Biochemist: The target is tubulin-specific chaperone A from Cunninghamellaceae: MAPNTKQQIAQMHEQLVHIAQKCSQTAHSNYSADDIRQLQNKLSHIDEKYQEKVLHAQQNSNVDPYEVPGEAQIANELSIVHDAITSMLQNVD

The starting design is an 80-residue minibinder: HPPPTKKQALIREIIQYNIRLARRLIKMIGGGVEEAKERLREVVREAREPPLSADELLALNRRAWEIVEELREIRRRRAQ

Here is the predicted structure of the unmutated complex.
Amino acid sequence: MAPNTKQQIAQMHEQLVHIAQKCSQTAHSNYSADDIRQLQNKLSHIDEKYQEKVLHAQQNSNVDPYEVPGEAQIANELSIVHDAITSMLQNVD
Amino acid sequence: HPPPTKKQALIREIIQYNIRLARRLIKMIGGGVEEAKERLREVVREAREPPLSADELLALNRRAWEIVEELREIRRRRAQ
Repeated sequence: MAPNTKQQIAQMHEQLVHIAQKCSQTAHSNYSADDIRQLQNKLSHIDEKYQEKVLHAQQNSNVDPYEVPGEAQIANELSIVHDAITSMLQNVD
Repeated sequence: HPPPTKKQALIREIIQYNIRLARRLIKMIGGGVEEAKERLREVVREAREPPLSADELLALNRRAWEIVEELREIRRRRAQ
């Protein structure tokens, strides 16, 4: 396992929890398209980091027989936040 | 032509993000995703065709996201 990979996953999880909390707070407010854009930009940044990490591991062909702890959780959390943003997008004026 | 609303502009931005994400996933997976590649090309083509209503843009975004979700599932299965 590469150095700091576990720390990077923990940081991504914390960031995704924060974004999910902001999504919940925003959804219960009089949110605007700009509020959604800010949430989307935060999500896009984390998602791009996650995809680059996965791509790097795949290219090296150096795959742990068991997935790095937390990567499946990160992928699920990314999907949950995407769904929350999509729901807000449908309902914004 | 009236200018796009903030909602329309935002949905277009998100569609472009989902297109980029799908392209990255296709690159990671490599082969066996020709159907998803073709569906993505249709989304890209339709996203360039103005004007689109907010409802049309939401439908297009749903299609783009469905492609992403399918590609993530394929990748997940191959990683096991």

How does it sit?

Structural biologist: Every structure and effect on binding here comes from computation, not experiment. The binder's first and third helices lie against a helical face of the target. On helix 1, Lys6 and Glu13 form salt bridges with target Asp34 and Arg37, while Leu10, Ile11 and Ile14 gather around target Leu89. On helix 3, Trp65 rests against target Ser79 and His82, and Arg72 pairs with target Asp47.

Biochemist: Each round edits the best binder so far, our working design. What does leucine 21 to glutamine do?

Structural biologist: It is predicted to be neutral. The leucine, on helix 1, lies against target Asp47 and Gln51, whereas glutamine only grazes them. That packing seems to matter little, and leucine stays.

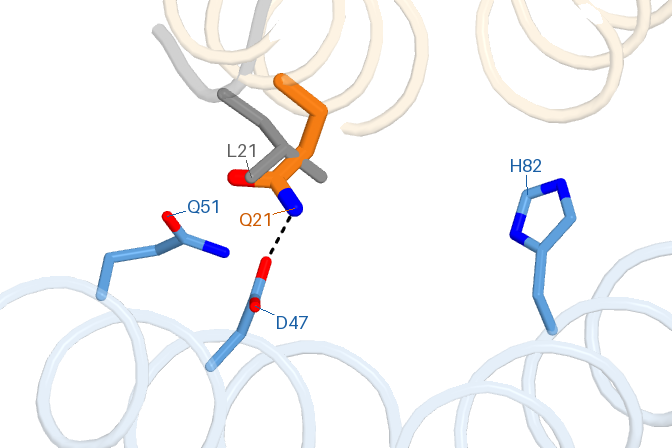
Binder leucine 21 (gray) to glutamine (orange), with target Asp47, Gln51 and His82 in blue. Throughout, dashed lines are the polar contacts of just the one model drawn; the text follows the consensus of the predictions, so the two can differ.

Biochemist: And asparagine 61 to phenylalanine, on helix 3?

Structural biologist: That scores far below the working design. The asparagine just brushes target Thr86 and Leu89, and with phenylalanine the binder cannot be placed reliably. There may be no room for a large ring.

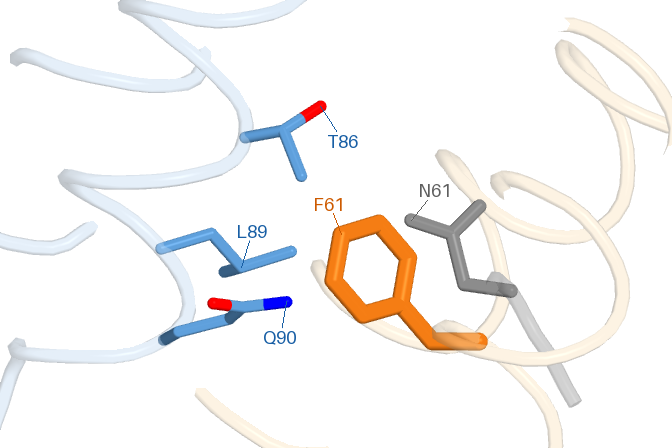
Binder asparagine 61 to phenylalanine, with target Thr86, Leu89 and Gln90.

Biochemist: What about lysine 7 to isoleucine, on helix 1?

Structural biologist: The prediction is strongly deleterious. Lysine lies against target Val92 and hydrogen-bonds to its backbone, which an isoleucine side chain cannot do. Losing that anchor may be the cause, though the variant's placement is too uncertain to read its contacts.

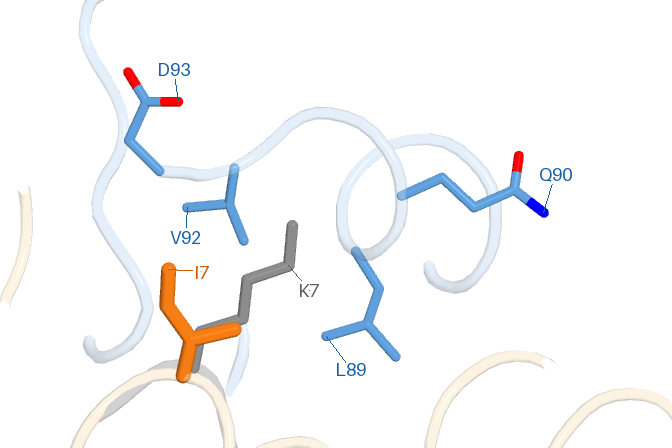
Binder lysine 7 to isoleucine, overlaid on the working design's pose, with target Leu89, Gln90, Val92 and Asp93.

Biochemist: How does leucine 58 to valine fare?

Structural biologist: It scores below the working design. From helix 3, leucine reaches target Leu89 and Gln90, but valine keeps only Gln90. The shorter side chain probably gives up useful hydrophobic contact, and a new hydrogen bond from binder Arg75 to target Gln51 does not compensate.

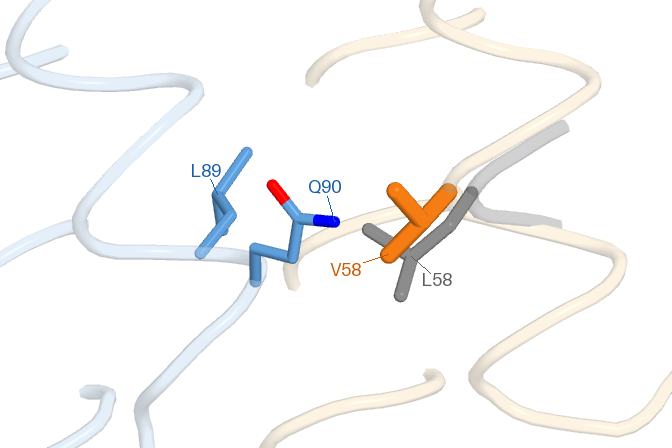
Binder leucine 58 to valine, with target Leu89 and Gln90.

Biochemist: And alanine 79 to valine, at the end of that helix?

Structural biologist: The two score about level, so alanine remains. A glancing contact with target Glu67 gives way to packing against target Pro65, with no evident advantage.

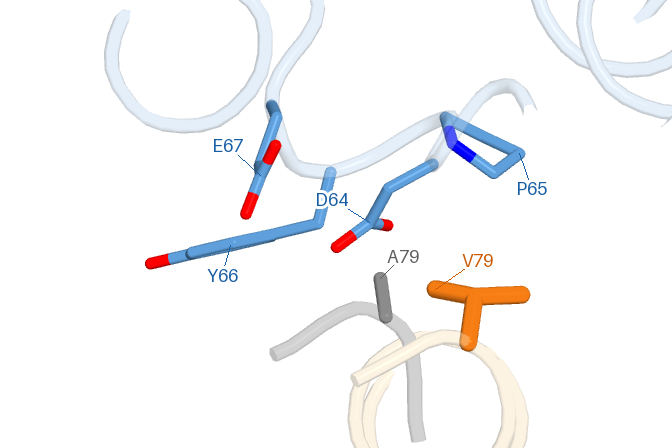
Binder alanine 79 to valine, with target Pro65, Tyr66 and Glu67.

Biochemist: Back on helix 1, what comes of isoleucine 14 to lysine?

Structural biologist: It is predicted to be deleterious. Lysine keeps isoleucine's contacts with target Gln40 and Leu89, adds target Ile85 and hydrogen-bonds to target His82. Perhaps the cost of partly burying a charge among hydrophobic side chains outweighs those additions.

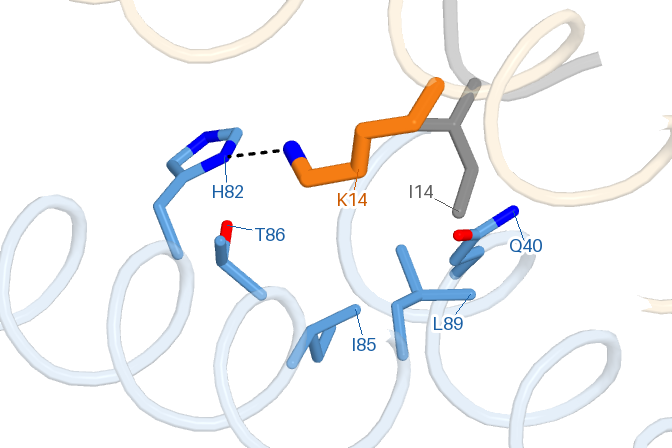
Binder isoleucine 14 to lysine, with target Gln40, His82, Ile85 and Leu89.

Biochemist: What about leucine 58 to methionine?

Structural biologist: This scores above the working design and replaces it. Methionine meets the same target residues, Leu89 and Gln90. Its longer, flexible chain may fit them more closely, which would agree with the shorter valine doing worse.

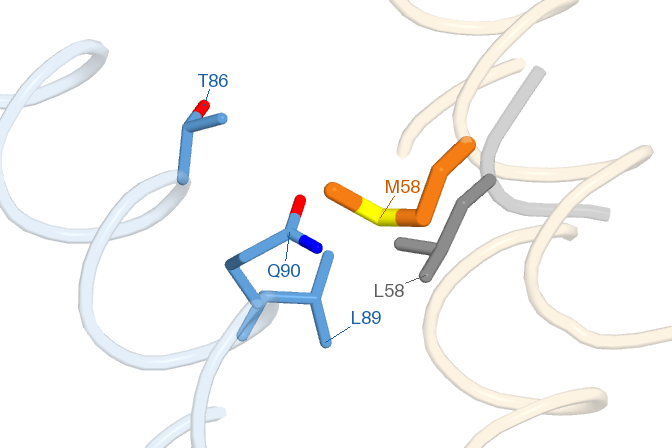
Binder leucine 58 to methionine, with target Thr86, Leu89 and Gln90.

Biochemist: And tyrosine 17 to lysine, on helix 1?

Structural biologist: That is predicted to be strongly beneficial, and it is carried forward with Met58. Tyrosine lies against target Ser44 and Asp47, hydrogen-bonding to the latter. Lysine keeps the Ser44 contact and makes a salt bridge to Asp47, so the acid apparently prefers a positive partner. Other shifts may contribute: binder Leu21 and Leu25 gain contacts with target Gln51, while binder Leu10 loses target Ala33 and Leu89.

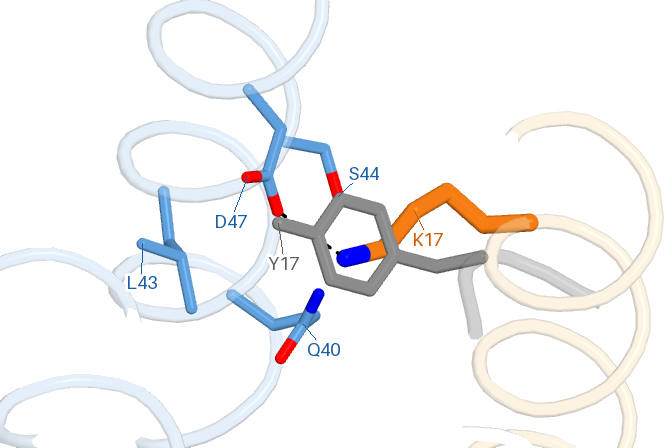
Binder tyrosine 17 to lysine, with target Ser44 and Asp47.

Biochemist: What happens with arginine 76 to isoleucine, on helix 3?

Structural biologist: The variant scores above the working design, so this edit is kept too. Arginine rests on target Ala72, while isoleucine covers both that residue and target Glu71. A nonpolar side chain plausibly suits the alanine's methyl group and the glutamate's carbon chain.

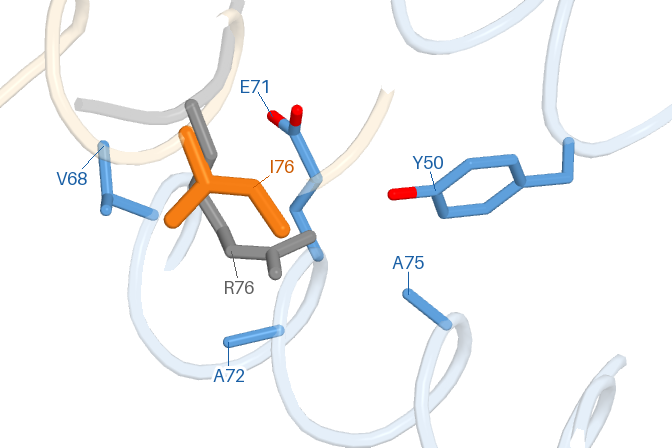
Binder arginine 76 to isoleucine, with target Glu71 and Ala72.

Biochemist: The next round takes leucine 10 to phenylalanine. How does it compare?

Structural biologist: It scores far below the working design. The ring keeps leucine's contacts with target Ile36 and Arg37 and adds target Leu89. Further along helix 1, however, binder Lys17 trades its salt bridge with target Asp47 for a hydrogen bond to target Asn41, and binder Arg72 leaves target Tyr50. Those distant losses may explain the drop.

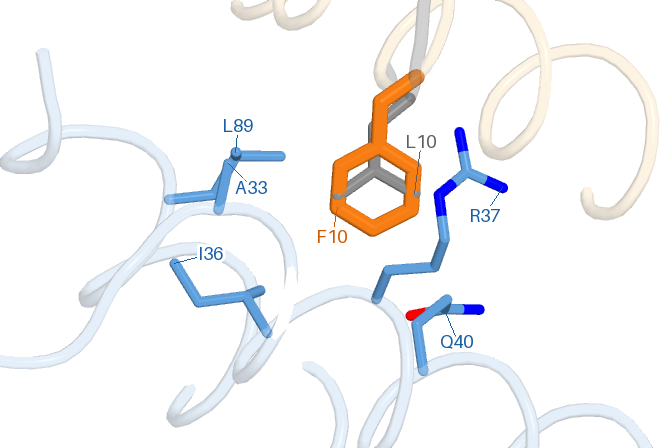
Binder leucine 10 to phenylalanine, with target Ile36, Arg37 and Leu89.

Biochemist: And arginine 62 to isoleucine, on helix 3?

Structural biologist: The edit is predicted to be deleterious. Arginine only skims target Gln90, and isoleucine only skims target Thr86 and Gln90. The contacts do not explain this result.

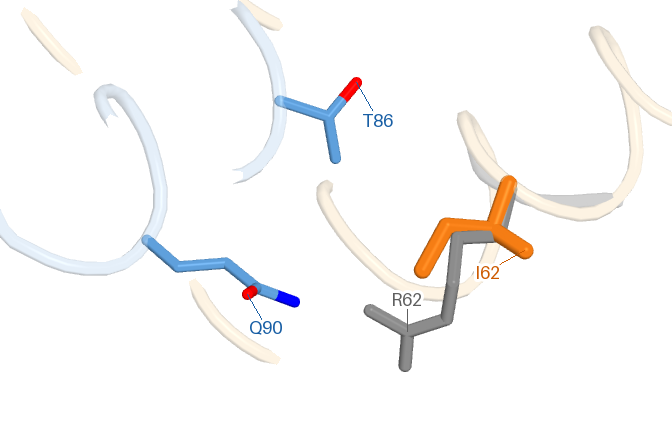
Binder arginine 62 to isoleucine, with target Thr86 and Gln90.

Biochemist: What about leucine 10 to tyrosine?

Structural biologist: It scores on a par with the working design, and leucine stays. On the target, tyrosine leaves Ile36, keeps Arg37 and reaches Ala33 and Asp34, hydrogen-bonding to the aspartate. Binder Lys7 loses some contacts, but the salt bridge from binder Lys17 survives. Ring size alone therefore cannot explain the phenylalanine result.

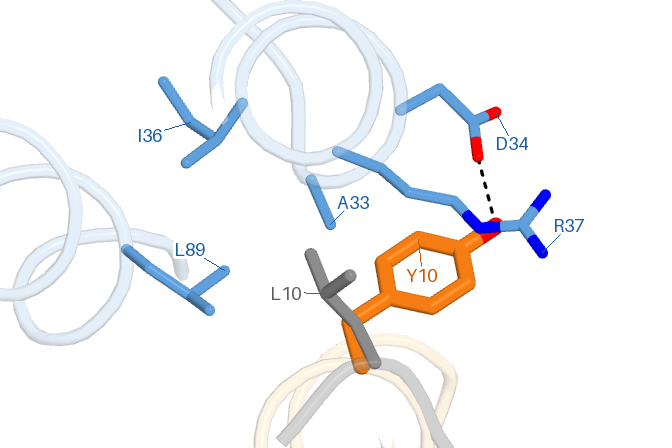
Binder leucine 10 to tyrosine, with target Ala33, Asp34, Ile36 and Arg37.

Biochemist: How about glutamate 69 to lysine, on helix 3?

Structural biologist: The prediction is neutral, so glutamate remains. It hydrogen-bonds to target Ser79 but sits near the like charge of target Asp83. Lysine hardly reaches Ser79, removing both the bond and the repulsion, and the two effects may cancel.

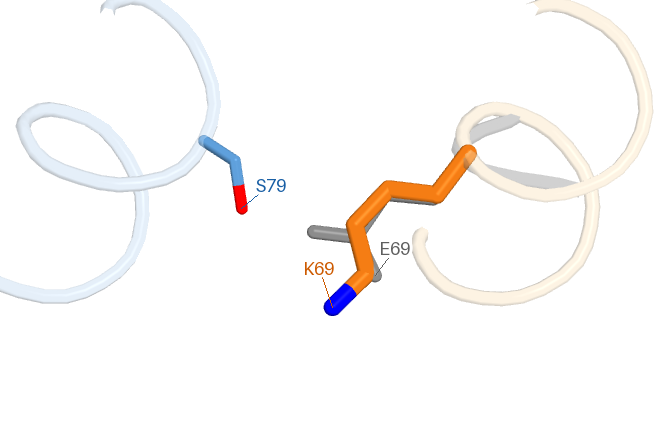
Binder glutamate 69 to lysine, with target Ser79.

Biochemist: And isoleucine 76 to glutamate?

Structural biologist: That scores below the working design. Glutamate holds on to target Ala72 but loses target Glu71, and binder Gln80 comes away from target Val68. With arginine also trailing isoleucine, this spot seems to prefer a nonpolar group to either charge.

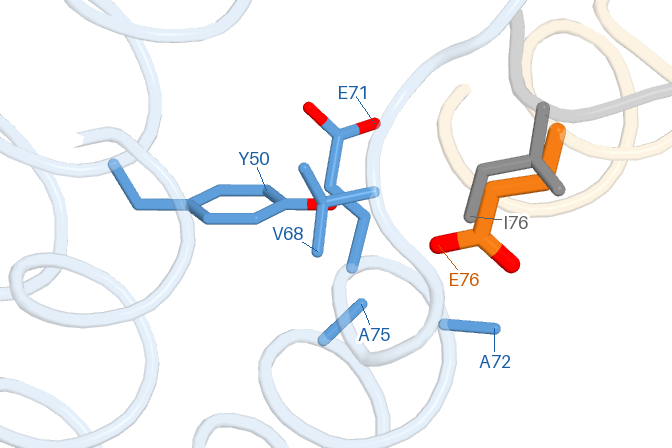
Binder isoleucine 76 to glutamate, with target Val68, Glu71 and Ala72.

Biochemist: What does lysine 6 to glutamate do?

Structural biologist: It is predicted to be neutral and is not kept. The salt bridge to target Asp34 disappears, leaving glutamate near that acid and against target Ala33. This pair, at one end of the interface, may be well screened by water.

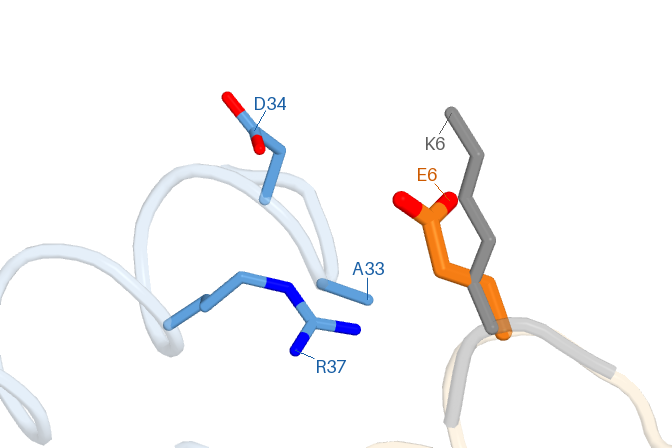
Binder lysine 6 to glutamate, with target Ala33, Asp34 and Arg37.

Biochemist: And leucine 25 to glutamate, also on helix 1?

Structural biologist: The variant scores about the same, so the working design stands. Packing against target Gln51 becomes a hydrogen bond to it, and binder Arg24 and Met28 now touch it too, while binder Ile76 and Gln80 lose some packing. It looks like an even exchange.

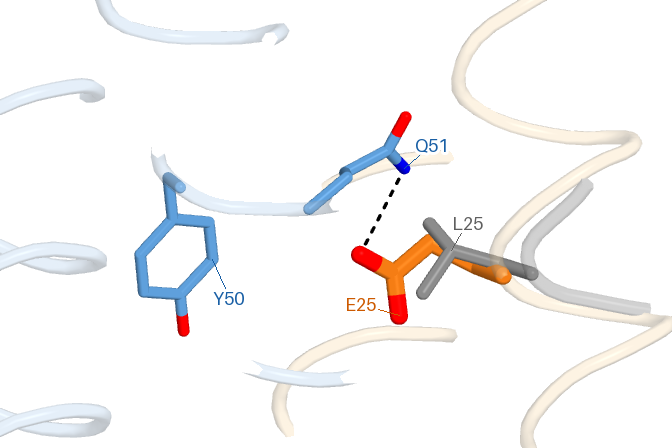
Binder leucine 25 to glutamate, with target Tyr50 and Gln51.

Biochemist: What follows from tryptophan 65 to serine?

Structural biologist: A strongly deleterious effect is predicted. Tryptophan lies across target Ser79 and His82, whereas serine makes no lasting contact. Binder Lys17 also loses target Ser44 and its salt bridge to target Asp47, suggesting that the ring helps seat both helices.

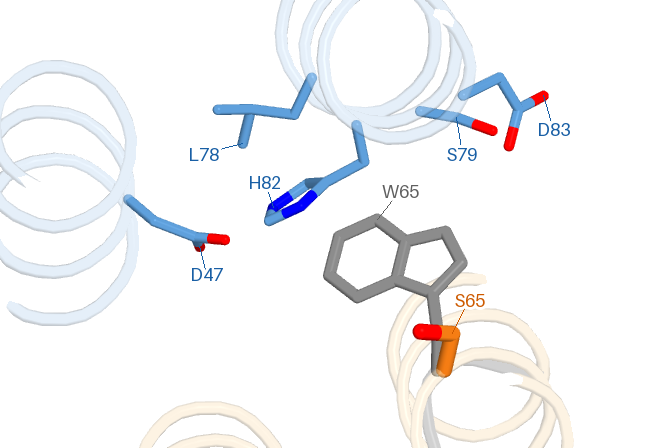
Binder tryptophan 65 to serine, with target Asp47, Ser79 and His82.

Biochemist: And tryptophan 65 to phenylalanine?

Structural biologist: It scores level with the working design, which keeps tryptophan. Phenylalanine still covers target Ser79 and His82, although binder Leu25 slips off target Gln51. Set beside serine, this suggests the site needs a sizeable packing surface, which either ring supplies.

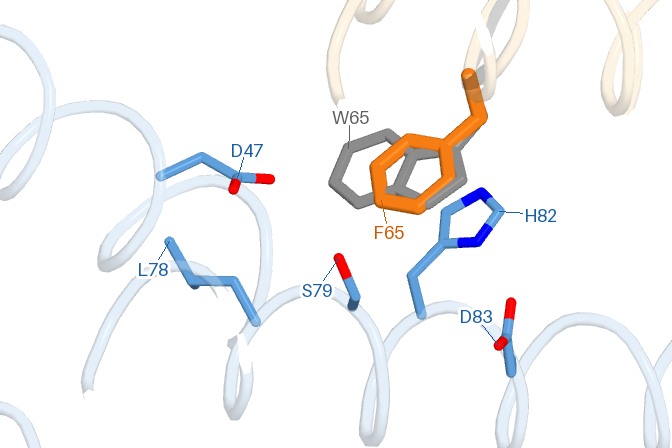
Binder tryptophan 65 to phenylalanine, with target Ser79 and His82.

Biochemist: Which design ranks highest overall?

Structural biologist: The one combining leucine 58 to methionine, tyrosine 17 to lysine and arginine 76 to isoleucine. It scores far above the start, and its interface is predicted with confidence. Its sequence is: HPPPTKKQALIREIIQKNIRLARRLIKMIGGGVEEAKERLREVVREAREPPLSADELMALNRRAWEIVEELREIRIRRAQ

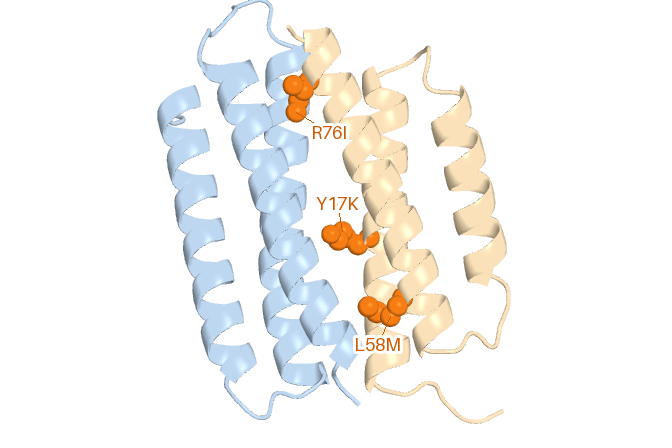
The whole complex, with the target pale blue, the binder pale orange and binder Lys17, Met58 and Ile76 as orange spheres.

Biochemist: So what does this target want from a binder?

Structural biologist: On helix 1, the predictions favor lysine at 17 to pair with target Asp47, lysine at 7 to hydrogen-bond with the target backbone around Val92, and isoleucine over lysine at 14. On helix 3, they favor an aromatic ring at 65 against target Ser79 and His82, methionine at 58 against target Leu89 and Gln90, and a nonpolar side chain at 76 beside target Glu71 and Ala72. Binder positions 6, 21, 25, 69 and 79 tolerate the edits tried.

In the binder, the predictions argue against shrinking 58 or 65, placing a charge at 76, putting phenylalanine at 10 or 61, or putting isoleucine at 7 or 62. They also favor preserving the salt bridge from binder Lys17 to target Asp47, since both edits elsewhere that break it score far below the working design.